# Substitutions in a minibinder against an ATP-binding protein

A helical phenylalanine, within reach of several hydrophobic binder side chains, was the most distinctive residue of this site on the target, an ATP-binding protein. Beside its helix ran an exposed strand edge. All structures and binding effects described here came from computation, with none measured experimentally.

Target sequence: MRLFDGPLDLSWRHCATTSDFLADLFALRFQSSRNDYMEVRHSIGYLVNELIENAVKFRAPGEIVIEASMDSECFKLKVSNDVDGENASEFQSLLADITVGDPKDLLIQRIEANAANPDMTGSGLGLLTLMSDYGARLAWIFSPADESDRICLETYASIPISQTHN

Starting 79-residue minibinder: MKKKKKLKIKIEIKGDILSVKLKYISDAFDLIALSPEPDDPDTFILYIKNKKTGKWKEFELELDFKDSNSIIEIEVEEE

Predicted complex (target, then binder):
């Protein structure tokens, strides 16, 4: 399958978001193998989409900076955004909940809890899916921003790229 | 002096590493699309939509993954 069969119309729909753009661009390194291309595009697209959605959800006004890189072994992503202190505390509580055990077990428990109690929203399911199903390694750094009531949040992620042999 | 909001994009190939940096400074830009040129597999068109004007800007990129050093920098301002 080709990345394009014509001009803008098909590519436009597939490249309409930042996650689609990055997924398509990095997957070009694998365009000689359809299976590798599709697998890499899916994994990068999922990772970038989940981390951008979190950054937008919790952001304070300011820039969002996205830095992505890929070598032969892994794809790495860093998303930087400011958050206010209340949102930083809320996110830190979520992180404490989802990082204290086996991600696969925590994912199942959280899915079951959400089904049984609709008042508990599904926050953290994407992050748990990344860790349990995509082999993602995630890290977060909270530091004082230039403004007194702001926190600079840096989110780091890496996923292994393609186990296809040769 | 007018204040322009900017989208900044840097694409870099260094050895076997492909790197991309995106700086979203404003809600002025909605869509980023990448389309390969049909006649040249190493040439791509980057499309960026300006939300205020509804117009697309096009940037021709040359991405040769065999080249061990390449840098592409794009800056798009709000009009």
């Amino acid at each position: 399958m080709r990345l394009f069969d014509g001009p803008l119309d098909l590519s436009w729909r597939h490249c309409a978001t930042t996650s689609d753009f990055l997924a398509d661009l990095f997957a070009l390194r694998f365009q000689s193998s359809r299976n590798d291309y599709m697998e890499v595009r899916h994994s990068i697209g999922y990772l970038v989409n989940e981390l951008i959605e979190n950054a937008v959800k919790f952001r304070a006004p300011g820039e969002i900076v996205i830095e992505a890189s890929m070598d032969s072994e892994c794809f790495k992503l860093k998303v930087s955004n400011d958050v206010d202190g209340e949102n930083a505390s809320e996110f830190q509580s979520l992180l404490a909940d989802i990082t204290v055990g086996d991600p696969k077990d925590l994912l199942i428990q959280r899915i079951e809890a959400n089904a049984a109690n609709p008042d508990m929203t599904g926050s953290g399911l994407g992050l748990l899916t990344l860790m349990s199903d995509y082999g993602a390694r995630l890290a977060w750094i909270f530091s004082p921003a230039d403004e007194s009531d702001r926190i600079c949040l840096e989110t780091y992620a890496s996923i292994p790229i393609s186990q296809t042999h040769n | 002096m007018k204040k322009k909001k900017k989208l900044k994009i840097k694409i870099e190939i260094k050895g076997d590493i492909l790197s991309v940096k995106l700086k979203y400074i404003s809600d002025a830009f909605d869509l980023i699309a990448l389309s390969p040129e049909p006649d040249d597999p190493d040439t791509f068109i980057l499309y960026i939509k300006n939300k205020k004007t509804g117009k697309w800007k096009e940037f021709e990129l040359e991405l040769d993954f065999k080249d061990s050093n390449s840098i592409i920098e794009i800056e798009v301002e709000e009009e």

Initially, the binder's second strand paired with the target backbone at Ile64, Ile66, Ala68 and Met70. Binder Leu22, Ile32, Leu34 and Leu46 gathered around that phenylalanine, target Phe21. Each round altered the binder and was compared with the template, the best design up to that point.

## Round 1: V20A

V20A ranked far worse. Binder Val20 had packed against target Leu22 and Phe26 while hydrogen-bonding to the backbone of Ala68. With alanine, no reliable binding mode emerged, possibly because this template depended on valine's extra bulk.

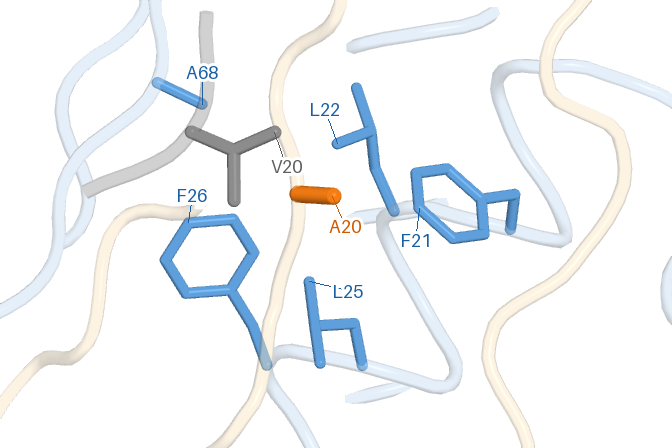
V20A overlaid on the template pose near target Leu22, Phe26 and Ala68, with the old side chain gray, the new one orange and target residues blue. Each close-up shows one of several predicted models, with close polar atoms joined by dashes; the text follows the consensus of the predictions, so the two can differ.

## Round 2: L22E, K23M and A33K

Together, L22E, K23M and A33K were expected to hurt binding. The binder shifted, and Met23 took over the contacts of binder Leu22 with target Phe21, Leu22 and Ile66, leaving Glu22 at the margin. The salt bridge from Lys23 to target Glu63 disappeared, as did backbone pairing with Ile64, and Lys33 found no lasting partner. A charge facing the hydrophobic helix may have forced the strand out of register.

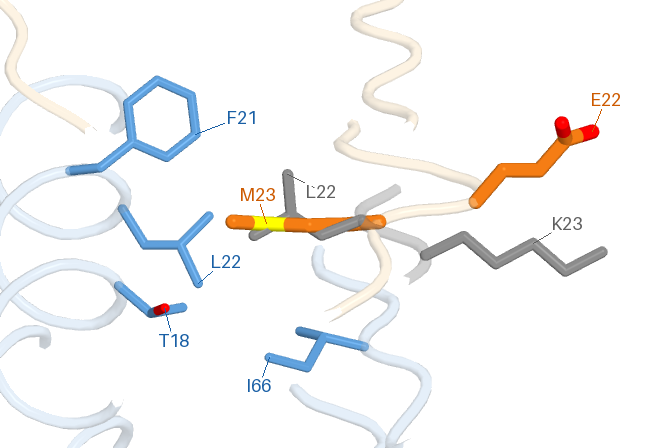
L22E and K23M near target Thr18, Phe21, Leu22 and Ile66, with the old binder overlaid on the new pose.

## Round 3: Y24F

Y24F left the ranking essentially unchanged. Binder Phe24 kept the tyrosine's backbone bond to target Ile64 and added packing against His14, Ile64 and Ile66. Binder Leu22 and Ile32 lost touch with target Phe21, perhaps cancelling that gain.

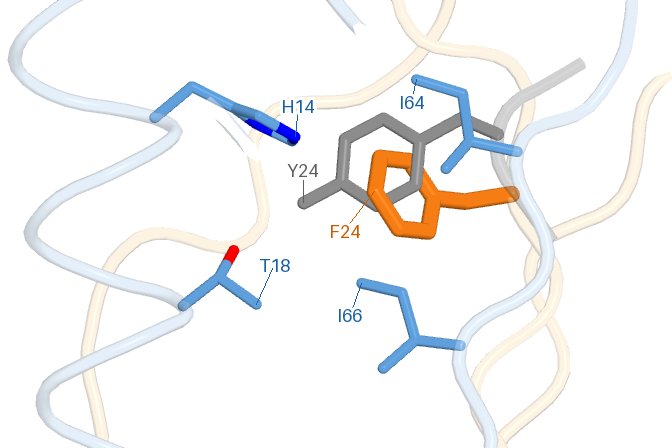
Y24F beside target His14, Thr18, Ile64 and Ile66.

## Round 4: D27G, A33V and S35K

The variant with D27G, A33V and S35K ranked about level with the template. Binder positions 27 and 35 had no persistent target contact before or after. Val33 exchanged alanine's packing on target Cys15 for glancing contacts with Arg13 and Asp24, suggesting that these positions contributed little here.

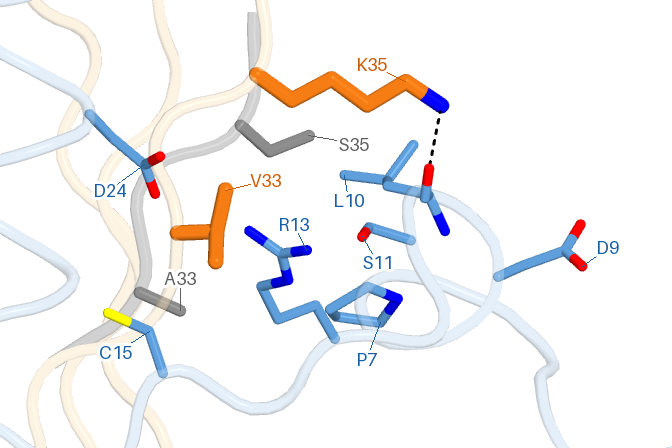
A33V and S35K near target Arg13, Cys15 and Asp24.

## Round 5: L22F, P36M and L46F

Combining L22F, P36M and L46F gave a design that ranked worse. Binder Phe22 retained backbone pairing but packed on target Thr18, Leu22 and Ile66, leaving Phe21. Met36 lost proline's contact with target Phe4, while Phe46 still reached Phe21. The larger rings may have fitted less well, although no substitution was tested separately.

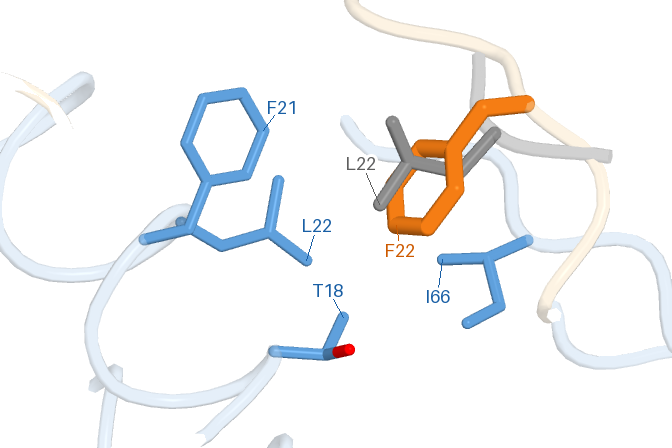
L22F among target Thr18, Phe21, Leu22 and Ile66.

## Round 6: I17T, V20A and S26P

I17T, V20A and S26P ranked better as a set and were carried forward. The pose shifted, and binder Pro26 packed against target Val56, Arg59 and Ile64, where serine had made no stable contact. Ala20 kept the contacts with target Phe26 and Ala68, while Thr17 remained as peripheral as isoleucine had been. Since V20A alone had fared badly, its partners apparently compensated, plausibly through proline's new packing and rigidity.

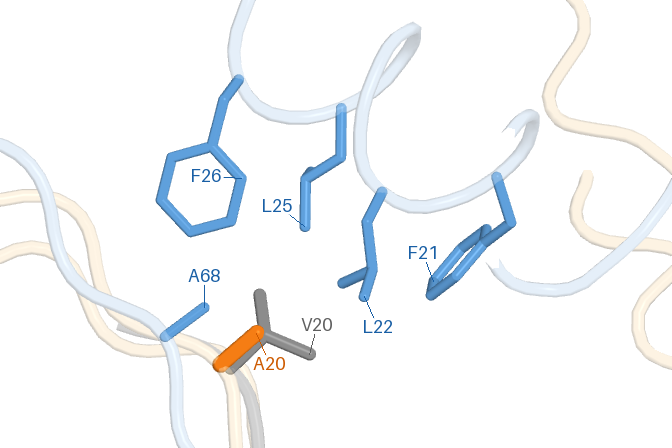
V20A near target Leu22, Phe26 and Ala68.

## Round 7: F29Y

F29Y was expected to hurt binding severely. No dependable complex was predicted, although binder Phe29 had lacked any lasting target contact. The contacts did not explain why an added hydroxyl mattered so much.

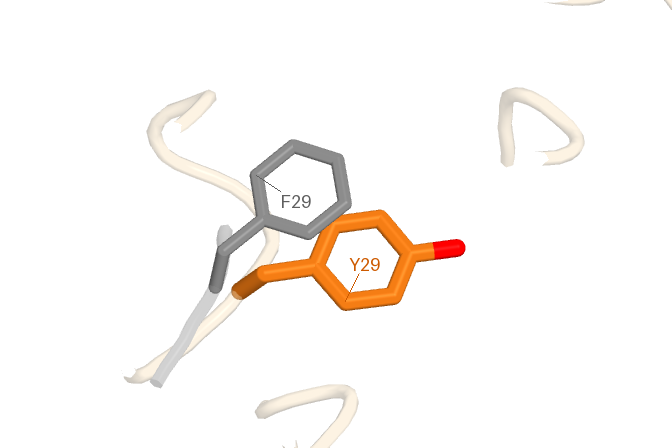
F29Y overlaid on the template pose, with no target residue close enough to draw.

## Round 8: Y24F, F29Y and L31D

With Y24F, F29Y and L31D together, the ranking barely moved. Binder Tyr24, which hydrogen-bonded to target Thr18 in this template, lost that bond as phenylalanine, and Tyr29 supplied one instead. Asp31 gave up leucine's packing on target Phe21 and bonded to the backbone of Ala16, while binder Ile32 returned to Phe21. Tyr29 was thus tolerated in this combination.

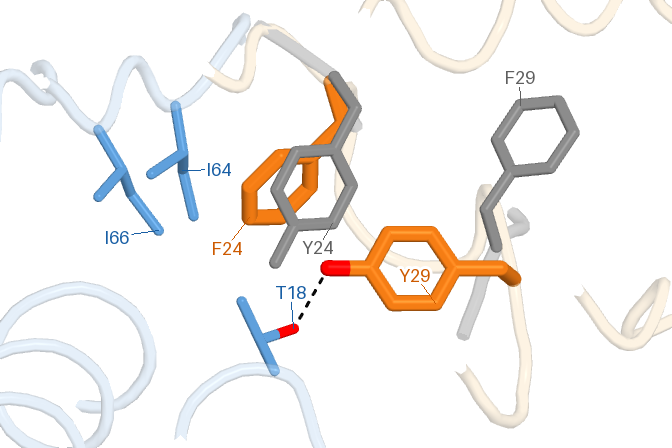
Y24F and F29Y near target Thr18, Ile64 and Ile66.

## Round 9: T17I, L31N and F44L

The combination of T17I, L31N and F44L ranked much worse, and its placement on the target was uncertain. In the template, binder Leu31 had contacted target Phe21, Phe44 had covered Leu28, and Thr17 had only grazed the surface. Reduced hydrophobic coverage was a possible cause, but the individual effects were unresolved.

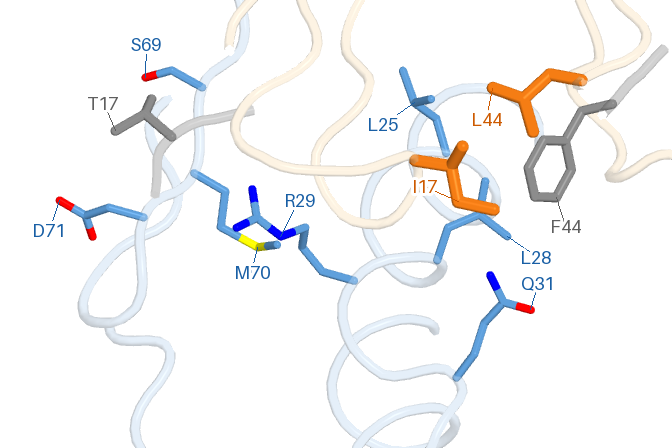
T17I and F44L overlaid on the template pose near target Leu28, Arg29 and Met70.

## Round 10: L18I, Y24N and I32W

L18I, Y24N and I32W were jointly expected to hurt a great deal, and yielded no credible pose. Binder Leu18 had packed against target Leu25, Phe26 and Arg29 and paired with Met70, while Tyr24 had bonded to Thr18 and Ile64. Altering side-chain shape at both ends of the paired strand may have disrupted it. The bulky tryptophan, replacing an isoleucine that brushed target His14 and Ala16, could also have contributed.

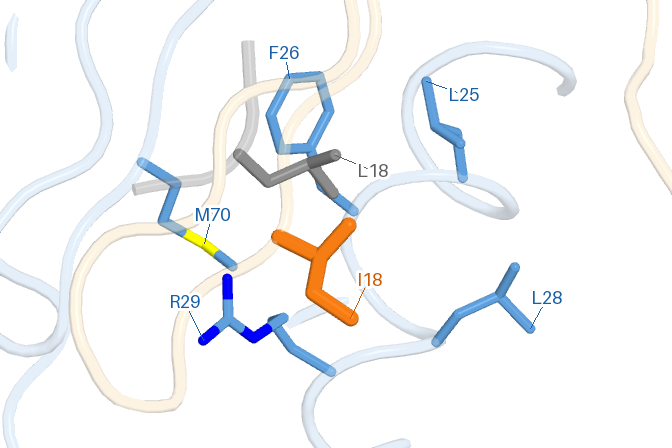
L18I overlaid on the template pose beside target Leu25, Phe26, Arg29 and Met70.

## Round 11: G15E, T17V and F44I

Introducing G15E, T17V and F44I made the design rank far worse, with no trustworthy complex. Binder Gly15 and Thr17 had made little or no target contact, whereas Phe44 had packed on target Leu28. Either losing that ring or restricting a glycine-containing loop might have been responsible.

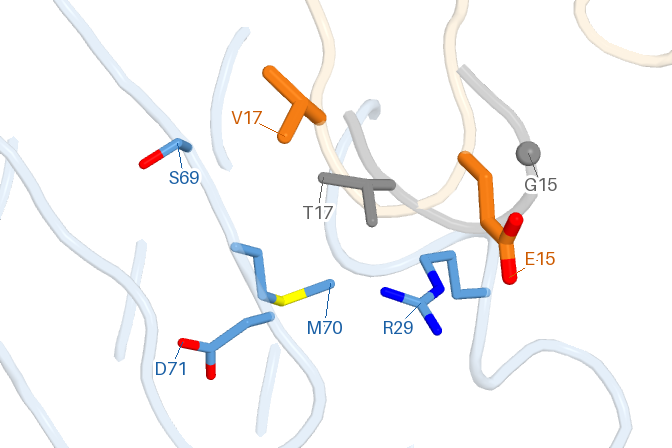
G15E and T17V near target Arg29, Ser69, Met70 and Asp71.

## Round 12: F44H

F44H alone ranked far below the template. The binding mode became uncertain once histidine replaced the binder ring resting on target Leu28. Along with the leucine and isoleucine variants, this suggested that position 44 needed a side chain both large and nonpolar.

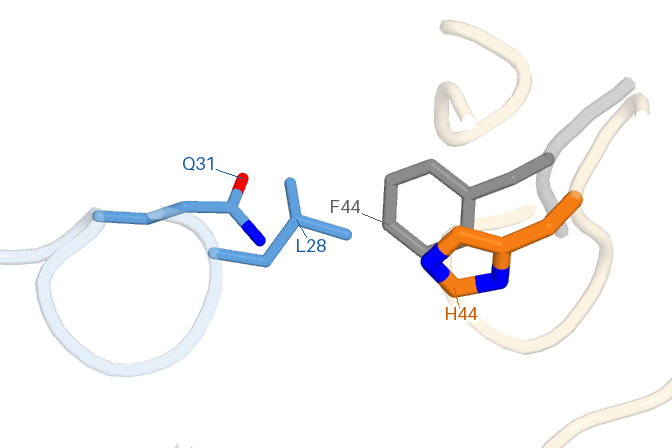
F44H overlaid on the template pose near target Leu28 and Gln31.

## Round 13: I25K, F29Y and L31D

I25K, F29Y and L31D were expected to help, and this variant became the template. Binder Lys25 packed on target Glu63, as isoleucine had. Tyr29 replaced Tyr24 as the hydrogen-bond partner of target Thr18, and Ile32 regained Phe21 as Asp31 withdrew from it. The difference from round 8 lay in having Lys25 and keeping Tyr24. A polar residue may have suited the charged surface around target Glu63, though its effect was not isolated.

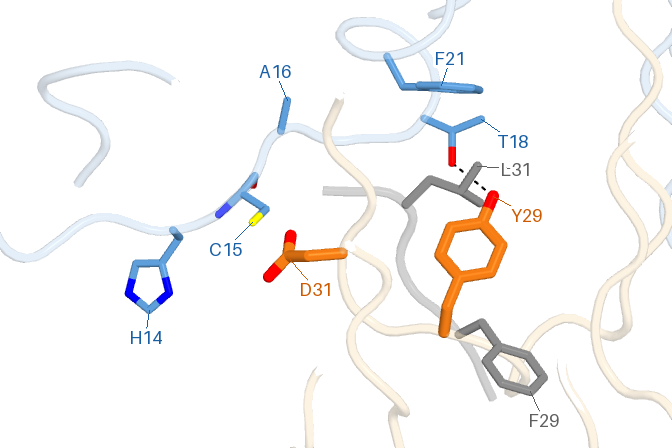
F29Y and L31D near target Ala16, Thr18 and Phe21.

## Round 14: K25D

K25D ranked better and was retained. Binder Asp25 formed a salt bridge with target Arg59 and packed against Gly62 and Glu63, whereas lysine had contacted only Glu63. Binder Pro26 recovered its contact with target Val56, and Tyr24 took back the Thr18 hydrogen bond from Tyr29. Pairing with the arginine probably accounted for the gain, despite the nearby glutamate.

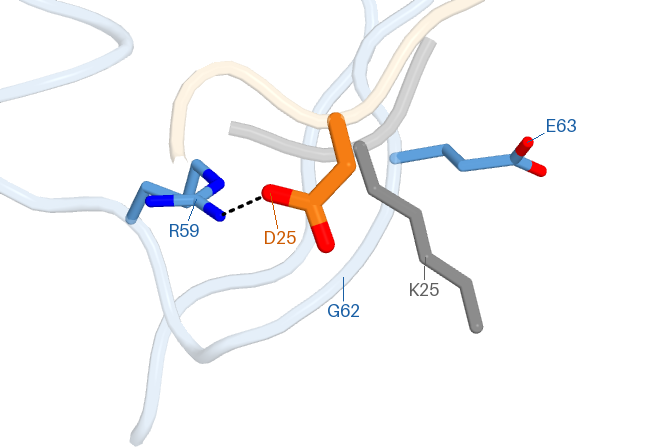
K25D beside target Arg59, Gly62 and Glu63.

## Round 15: D16I, T17Y and I32F

Adding D16I, T17Y and I32F was expected to hurt greatly, and no convincing pose remained. Binder Asp16 had made a backbone hydrogen bond to target Arg29, and Thr17 had lain at the interface's edge. Ile32 had packed on target Phe21 and paired with the backbone of Ala16. Crowding near Phe21 or a disturbed binder loop were possible explanations.

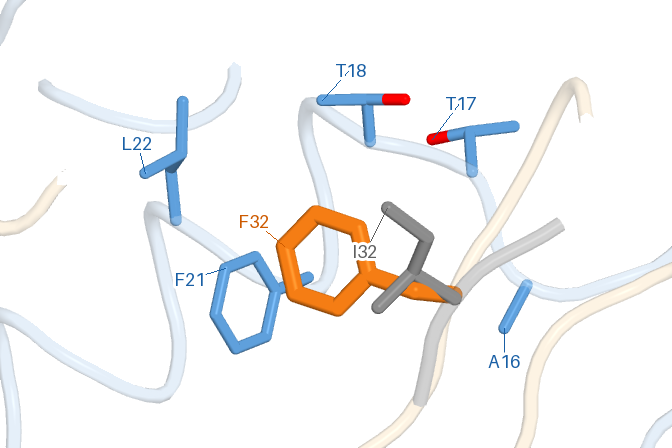
I32F overlaid on the template pose near target Ala16, Thr18 and Phe21.

## The final design and the target's preferences

The round 14 design was the best overall, ranking far better than the start with a confidently predicted interface. It carried I17T, V20A, I25D, S26P, F29Y and L31D.

Final sequence: MKKKKKLKIKIEIKGDTLSAKLKYDPDAYDDIALSPEPDDPDTFILYIKNKKTGKWKEFELELDFKDSNSIIEIEVEEE

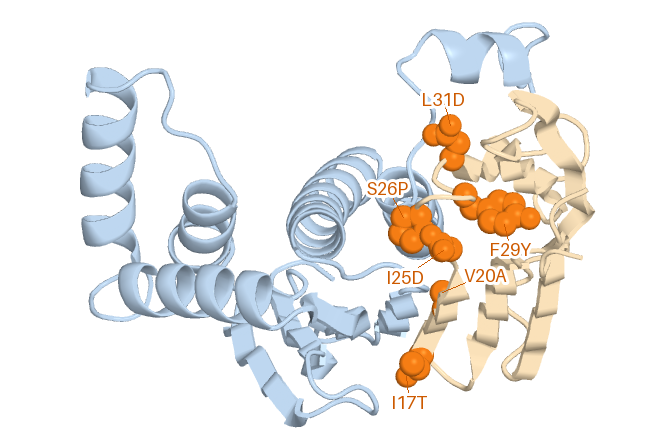
The final complex, with the target pale blue, the binder pale orange and side chains differing from the start as orange spheres.

The predictions favored a binder strand paired with the target through positions 18, 20, 22 and 24, flanked by hydrophobic packing on the helix. Binder Leu18 covered target Leu25 and Phe26, while Leu22, Ile32, Leu34 and Leu46 surrounded Phe21. Phenylalanine was preferred at binder position 44, against target Leu28, and either aromatic residue tested at 24 was tolerated.

At the strand's end, the favored binder residues were Lys23 opposite target Glu63, Pro26 against Val56 and Ile64, and Asp25 opposite Arg59, which binder Asp27 also engaged in the final model.

The predictions argued against replacing binder Phe44 and, less directly, against charge at 22 or larger rings around target Phe21. Ala20 and Tyr29 were acceptable only alongside other substitutions, so neither was favored on its own.